Biochemist: The target is the bacterial transcriptional regulator MntR: MALRNKPVRREEPLPDAEIHSEGFRQQRQARRSALVEDYVELIADLIEDGNEARQVDIAARLGVAQPTVAKMLTRLCADGLVSRKPYRGVFLTEAGRKVAEESRIRHQTVEAFLRSLGVSAETARIDAEGIEHHVSAETLEAFRRAMTHRQA

The starting design is a 91-residue minibinder: GLAELERAGVRYIDESLRAAQPFYNIARADDDPEIAQAIRQAASALISFRATEPFVDEIDEMGLGDTPETIAVAGRFLDRLRARRAEFLSS

This is the structural model for those sequences.
């Protein structure tokens, strides 16, 4: 009983369980959406490299267990981004290719911006993969403009 | 447990701010306000990524579900992250 918090009465009430539940769900949803984009981009990369985009290859490149990849591939198929064909691996639909292309452009923009600040190539690549899902189109345009100024 | 998760969340936020410090220092030194703002936006995104990724991983590794107790800890983490990030970028 001694640890019950009272609401903040002067300006805002303290968040309650419903508000925290919504925020937590939103955070997990955003993470899942970012994972969707990362999977689709990786599949595009594997196909372009002349490799088959098979479940085992995706798992190896992402460093995750194959059951995890299998579950995500099922979701990607249900979302219409991926198709699977027996003995031929995983393929992107037209919608999937579009998502992959947009994600790649975001990644390249963020990576280039970080490198323009003096971040090493390896670190910029890793950090760009992580933060590209946390920036808006407006922010990406700001990065592009800033790179032009610094090079001038 | 949940106490461990809450301590980890504080640590992850601290680590994310340290990772963003070089970007903030560069932004503060830049005379062009458009460039400085772009760098602050990058720092904000980095802080969010570096704090939230390991926090969500910790929840999954501990086997915690969407229980009210876990959601409450996650909510406090998100509130703290937003407050600490805003303070960092405004200093």
């Amino acid at each position: 009983m001694a640890l019950r918090n009272k609401p903040v009465r002067r300006e805002e009430p303290l968040p309650d369980a419903e508000i925290h539940s919504e925020g937590f769900r939103q955070q997990r949803q955003a993470r899942r959406s970012a994972l969707v984009e990362d999977y689709v981009e990786l599949i595009a990369d594997l196909i372009e490299d002349g490799n088959e985009a098979r479940q085992v290859d995706i798992a190896a490149r992402l460093g995750v267990a194959q059951p995890t990849v299998a579950k995500m591939l099922t979701r990607l198929c249900a979302d219409g981004l991926v198709s699977r064909k027996p003995y031929r691996g995983v393929f992107l639909t037209e919608a999937g290719r579009k998502v992959a292309e947009e994600s790649r452009i975001r990644h390249q923009t963020v990576e280039a911006f970080l490198r323009s600040l003096g971040v090493s190539a390896e670190t910029a690549r890793i950090d760009a993969e992580g933060i590209e899902h946390h920036v808006s189109a407006e922010t990406l345009e700001a990065f592009r403009r800033a790179m032009t100024h610094r090079q001038a | 447990g949940l106490a461990e998760l809450e301590r980890a969340g504080v640590r992850y936020i601290d680590e994310s701010l340290r990772a963003a410090q070089p970007f903030y220092n560069i932004a503060r030194a830049d005379d062009d306000p458009e460039i400085a703002q772009a760098i602050r936006q990058a720092a904000s995104a980095l802080i969010s990524f570096r704090a939230t990724e390991p926090f969500v991983d910790e929840i999954d590794e501990m086997g915690l579900g969407d229980t009210p107790e876990t959601i409450a800890v996650a909510g406090r983490f998100l509130d703290r992250l937003r407050a600490r990030r805003a303070e960092f970028l405004s200093s």

How does it sit?

Structural biologist: Every structure and binding effect here is computed, not measured. The binder's second helix supplies most of the interface. Its Ile35, Ala38, Ile39, Ala42 and Leu46 line a largely hydrophobic target surface that includes Phe113, Leu117, Ile131, Phe143 and Ala146. Farther along, its acidic side chains pair with target Arg28 and Arg31. The first helix contributes Phe23, while the third lies against target His20, Ser21 and Phe24.

Biochemist: Taking that as the incumbent, what does p.Gln41Phe do in the second helix?

Structural biologist: Predicted binding is essentially unchanged. Glutamine rests against target Thr139, and phenylalanine also reaches Ala142 and Phe143. The wider hydrophobic contact brings no clear benefit, so Gln41 stays.

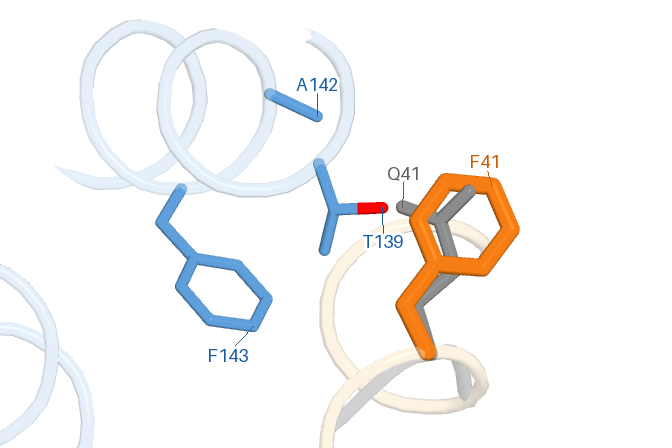
The p.Gln41Phe swap, with the old side chain gray, the new one orange, and target Thr139, Ala142 and Phe143 blue. Only one of the repeated predictions is pictured each time, with dashes for its possible hydrogen bonds; the text follows the consensus of the predictions, so the two can differ.

Biochemist: And p.Asp31Glu, in the loop before that helix?

Structural biologist: This candidate ranks about the same, and the incumbent stands. Neither side chain makes lasting contact with the target, so lengthening it while keeping the charge probably matters little.

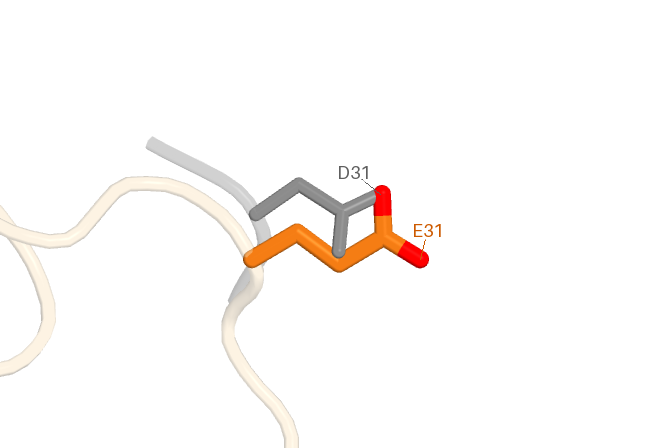
The p.Asp31Glu swap, with no target residue near enough to draw.

Biochemist: How does p.Ile35Asn fare, early in the second helix?

Structural biologist: It ranks worse and is dropped. Isoleucine nestles against target Ala146, His149 and Arg150. The asparagine candidate cannot be placed reliably, so its contacts are unknown, but a polar amide seems a poor substitute for that nonpolar packing.

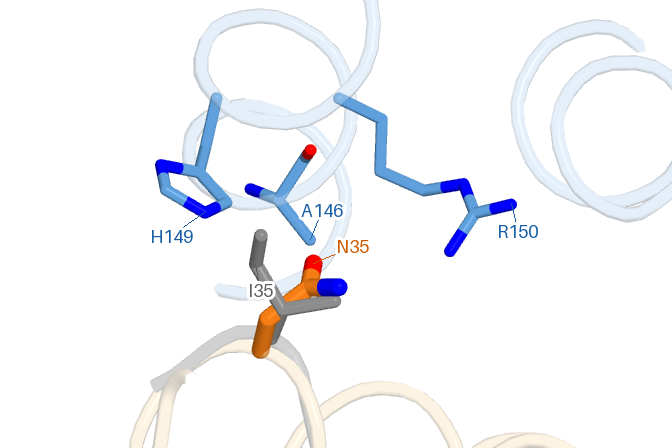
The p.Ile35Asn swap beside target Ala146, His149 and Arg150.

Biochemist: What about p.Phe49Trp, midway along the helix?

Structural biologist: The modelled interaction gets stronger, making this the incumbent. Phenylalanine lies over target Gly130, while tryptophan extends to Asp127 and His134 too. Glycine leaves a hollow on a helix surface, which the broader ring plausibly covers better. The gain comes even though binder Thr52 parts from target Gln27 and binder Glu53 loses its salt bridge to target Arg31.

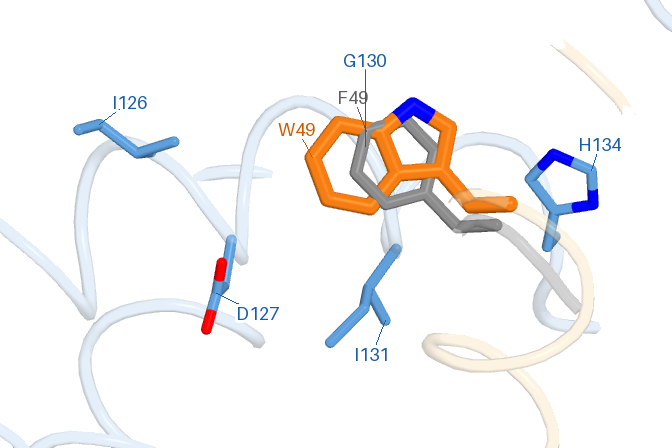
The p.Phe49Trp swap among target Ile126, Asp127, Gly130, Ile131 and His134.

Biochemist: With Trp49 in place, what comes of p.Asp57Glu, later in that helix?

Structural biologist: The ranking hardly moves, so Asp57 stays. Aspartate forms a salt bridge with target Arg31, whereas glutamate finds no regular partner. That suggests this particular bridge contributes little.

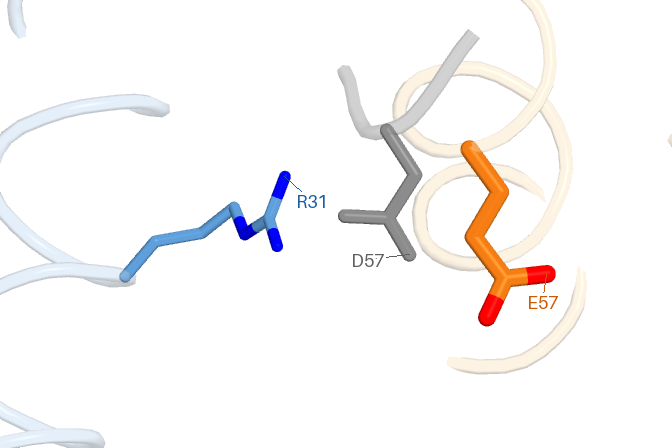
The p.Asp57Glu swap with target Arg31.

Biochemist: And p.Leu46Pro, near the helix's middle?

Structural biologist: Predicted binding is sharply reduced, and the swap is discarded. Leucine presses against target Asp127 and Ile131; with proline, no dependable binding arrangement emerges. Proline lacks the backbone amide hydrogen a helix needs, so it may distort the main binding helix as well as remove leucine's packing.

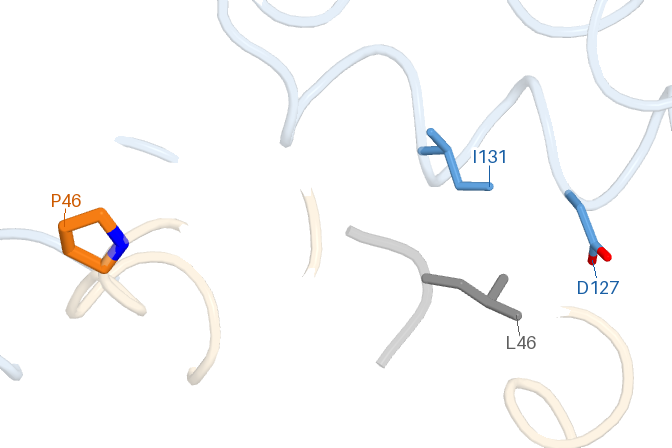
The p.Leu46Pro candidate laid onto the earlier design's pose, with target Asp127 and Ile131.

Biochemist: In the first helix, what does p.Ile26Val do?

Structural biologist: It ranks worse, so Ile26 is kept. Both side chains only graze target Leu117, and binder Glu53 even regains its bridge to target Arg31. The contacts don't explain the decline.

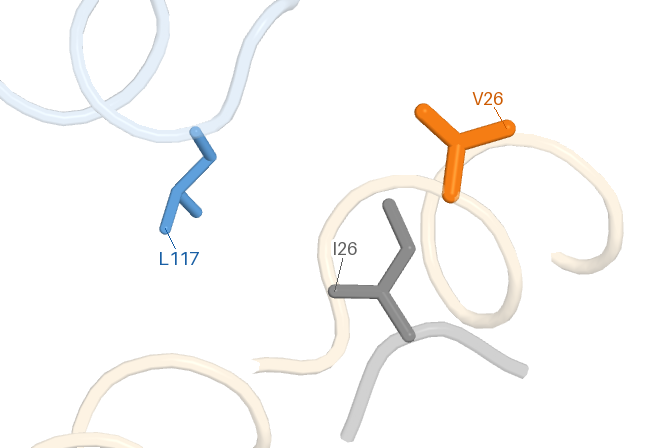
The p.Ile26Val swap near target Leu117, with the old binder laid onto the new pose.

Biochemist: Back in the second helix, how does p.Trp49Leu compare?

Structural biologist: The modelled interaction gets much weaker, and tryptophan stays. Its ring spans target Asp127, Gly130 and His134, while the leucine candidate's placement is uncertain. Taken with phenylalanine, this suggests the site rewards a broad, flat ring that a smaller, branched side chain cannot imitate.

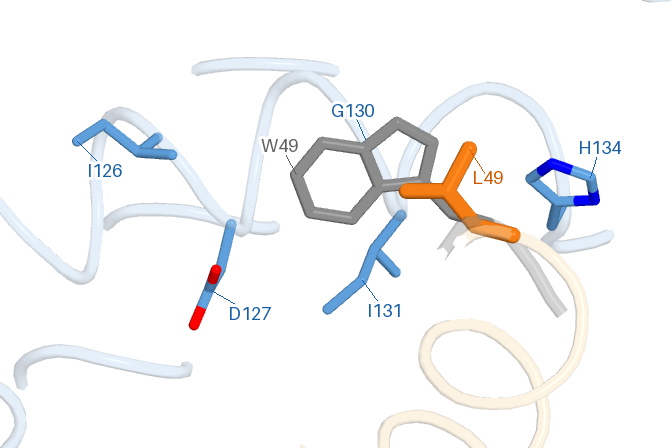
The p.Trp49Leu swap among target Ile126, Asp127, Gly130, Ile131 and His134.

Biochemist: What happens with p.Asp79Val, in the third helix?

Structural biologist: There is no real change in predicted binding, and the incumbent holds. Aspartate hydrogen-bonds to target His20, whereas valine has no persistent contact. Binder Asp60 also loses a bridge to target Arg31, so both polar links look dispensable here.

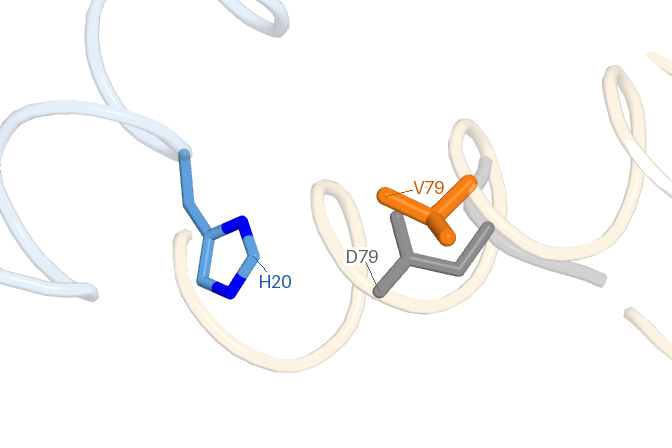
The p.Asp79Val swap with target His20.

Biochemist: And p.Asp79Gln at the same position?

Structural biologist: It ranks roughly level with the incumbent and isn't adopted. Glutamine trades the bond to target His20 for packing against target Pro15, and binder Glu53 pairs with target Arg31 again. This position seems to tolerate charged, neutral polar and nonpolar side chains.

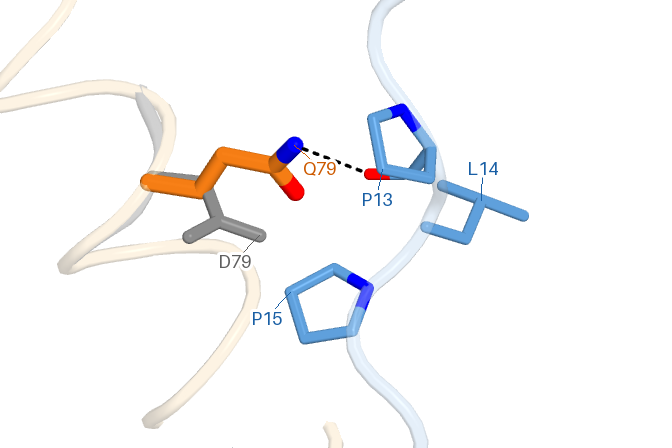
The p.Asp79Gln swap near target Pro13, Leu14 and Pro15, with the old binder laid onto the new pose.

Biochemist: How about p.Ala45Trp, in the second helix?

Structural biologist: Predicted binding is reduced, so alanine remains. It touches target Ile131 and His134, and tryptophan adds Val135 and Thr139. However, binder Asp32 loses its hydrogen bond to target His149, binder Ile35 leaves target Arg150, and binder Ala38 shifts from target Phe113 to Phe143. The bulky ring may be nudging the helix out of its seat.

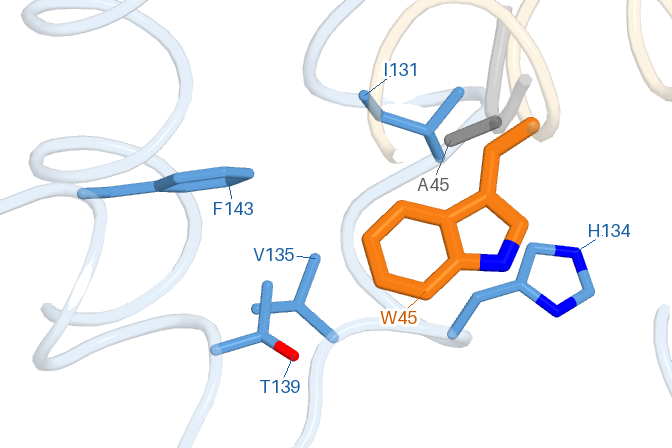
The p.Ala45Trp swap facing target Ile131, His134, Val135, Thr139 and Phe143.

Biochemist: What does p.Ala45Leu give there?

Structural biologist: About the same ranking, which leaves the incumbent in place. Leucine keeps alanine's partners and adds target Val135. Binder Trp49 gains a hydrogen bond to the backbone of target Gly130 but leaves His134, and binder Asp60 loses its bridges to target Arg28 and Arg31. Gains and losses may cancel.

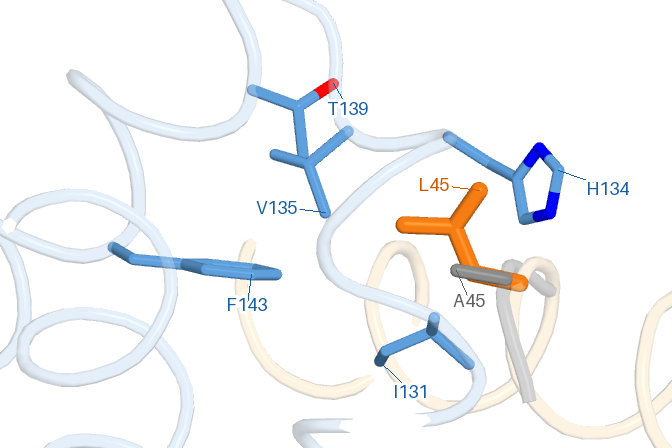
The p.Ala45Leu swap facing target Ile131, His134, Val135, Thr139 and Phe143.

Biochemist: And p.Val56Phe, toward that helix's far end?

Structural biologist: Predicted binding is greatly improved, and this candidate becomes the incumbent. Valine meets only target Arg31, while phenylalanine also engages Phe24 and Gln27. A ring probably suits this patch because it can lie against both an aromatic neighbour and the carbon stems of polar side chains. Binder Asp66 and Thr70 also settle against target Phe24 as binder Ile59 leaves it.

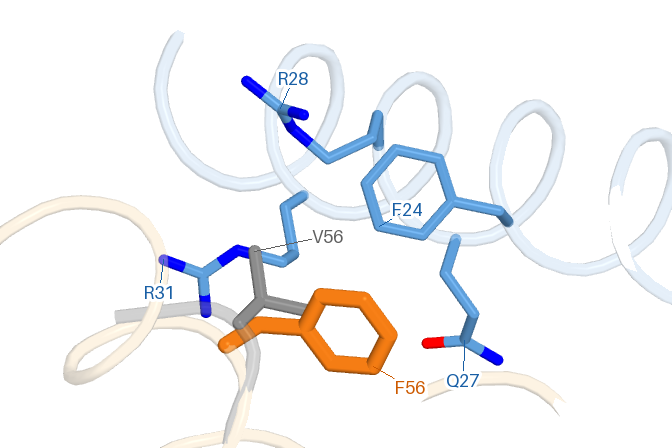
The p.Val56Phe swap beside target Phe24, Gln27, Arg28 and Arg31.

Biochemist: Carrying Trp49 and Phe56, what does p.Ala42Leu do earlier in the helix?

Structural biologist: It ranks better and takes over as the incumbent. Alanine touches target Phe113 and Phe143; leucine reaches Leu114 and Ile131 as well, apparently filling hydrophobic space that a methyl group leaves empty. Nearby, target Ile131 gains contact with binder Trp49 and loses it with binder Ala45.

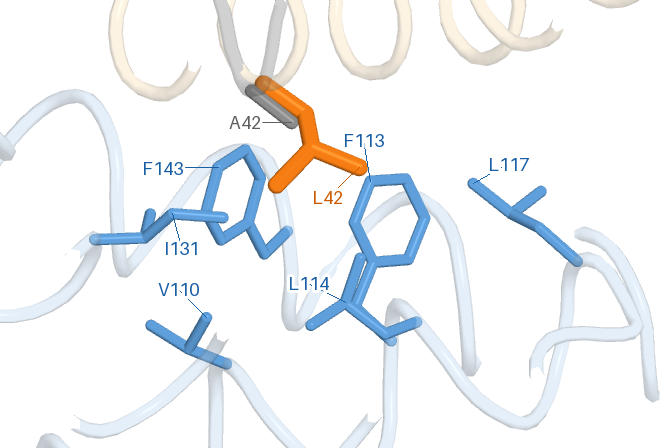
The p.Ala42Leu swap among target Val110, Phe113, Leu114, Leu117, Ile131 and Phe143.

Biochemist: What about p.Leu42Phe at that same spot?

Structural biologist: The modelled interaction becomes far weaker, so leucine is retained. Phenylalanine meets the same target residues, but binder Ser48 loses touch with target His134, and the bridge from binder Arg50 to target Asp127 disappears. The pocket probably has room for leucine but cannot take a rigid ring without disturbing the helix.

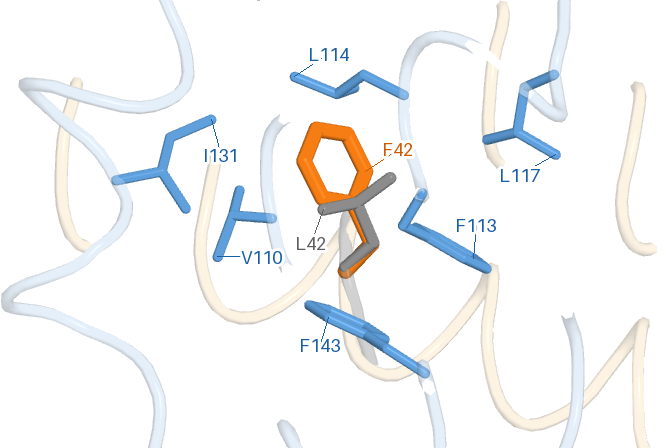
The p.Leu42Phe swap among target Val110, Phe113, Leu114, Leu117, Ile131 and Phe143.

Biochemist: And p.Ala45Met, one helical turn along?

Structural biologist: That candidate ranks worse and is set aside. Alanine now touches just target His134, and methionine adds Ile131 and Val135. Meanwhile, binder Leu42, Ser48 and Asp32 lose their contacts with target Ile131, His134 and His149, respectively. Methionine may compete with Leu42 for space, a conflict the tolerated Leu45 would not have faced beside Ala42.

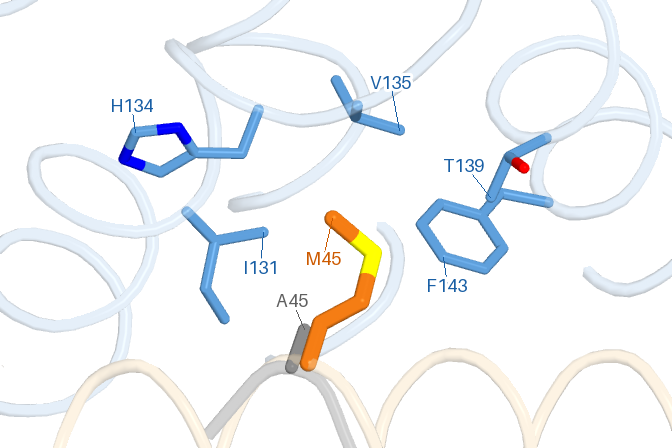
The p.Ala45Met swap facing target Ile131, His134, Val135, Thr139 and Phe143.

Biochemist: Which design comes out best overall?

Structural biologist: The one combining p.Phe49Trp, p.Val56Phe and p.Ala42Leu. It ranks far better than the start, and its interface is predicted with confidence: GLAELERAGVRYIDESLRAAQPFYNIARADDDPEIAQAIRQLASALISWRATEPFFDEIDEMGLGDTPETIAVAGRFLDRLRARRAEFLSS

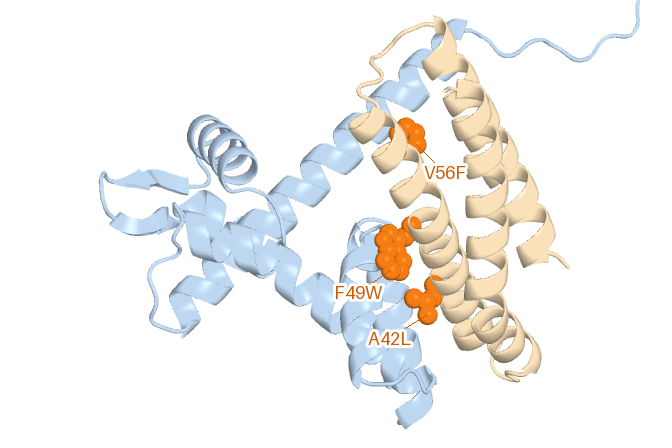
The whole final complex, with the target pale blue, the binder pale orange, and side chains that differ from the start as orange spheres.

Biochemist: So what does this target want from a binder?

Structural biologist: The predictions favor well-fitted hydrophobic side chains along an unbroken second helix. That means leucine at binder position 42, in the pocket around target Phe113 and Phe143; tryptophan at 49, over target Gly130; and phenylalanine at 56, against target Phe24, Gln27 and Arg31. They also favor keeping the binder's Ile26, Ile35 and Leu46, while alanine is enough at 45. Binder positions 31, 41, 57 and 79 are indifferent to the swaps tried.

They disfavor proline at 46, a polar amide at 35, and shrinking to valine at 26 or leucine at 49. They also disfavor excess bulk, whether phenylalanine at 42 or tryptophan or methionine at 45. A larger side chain seems to help only where the target has room for it.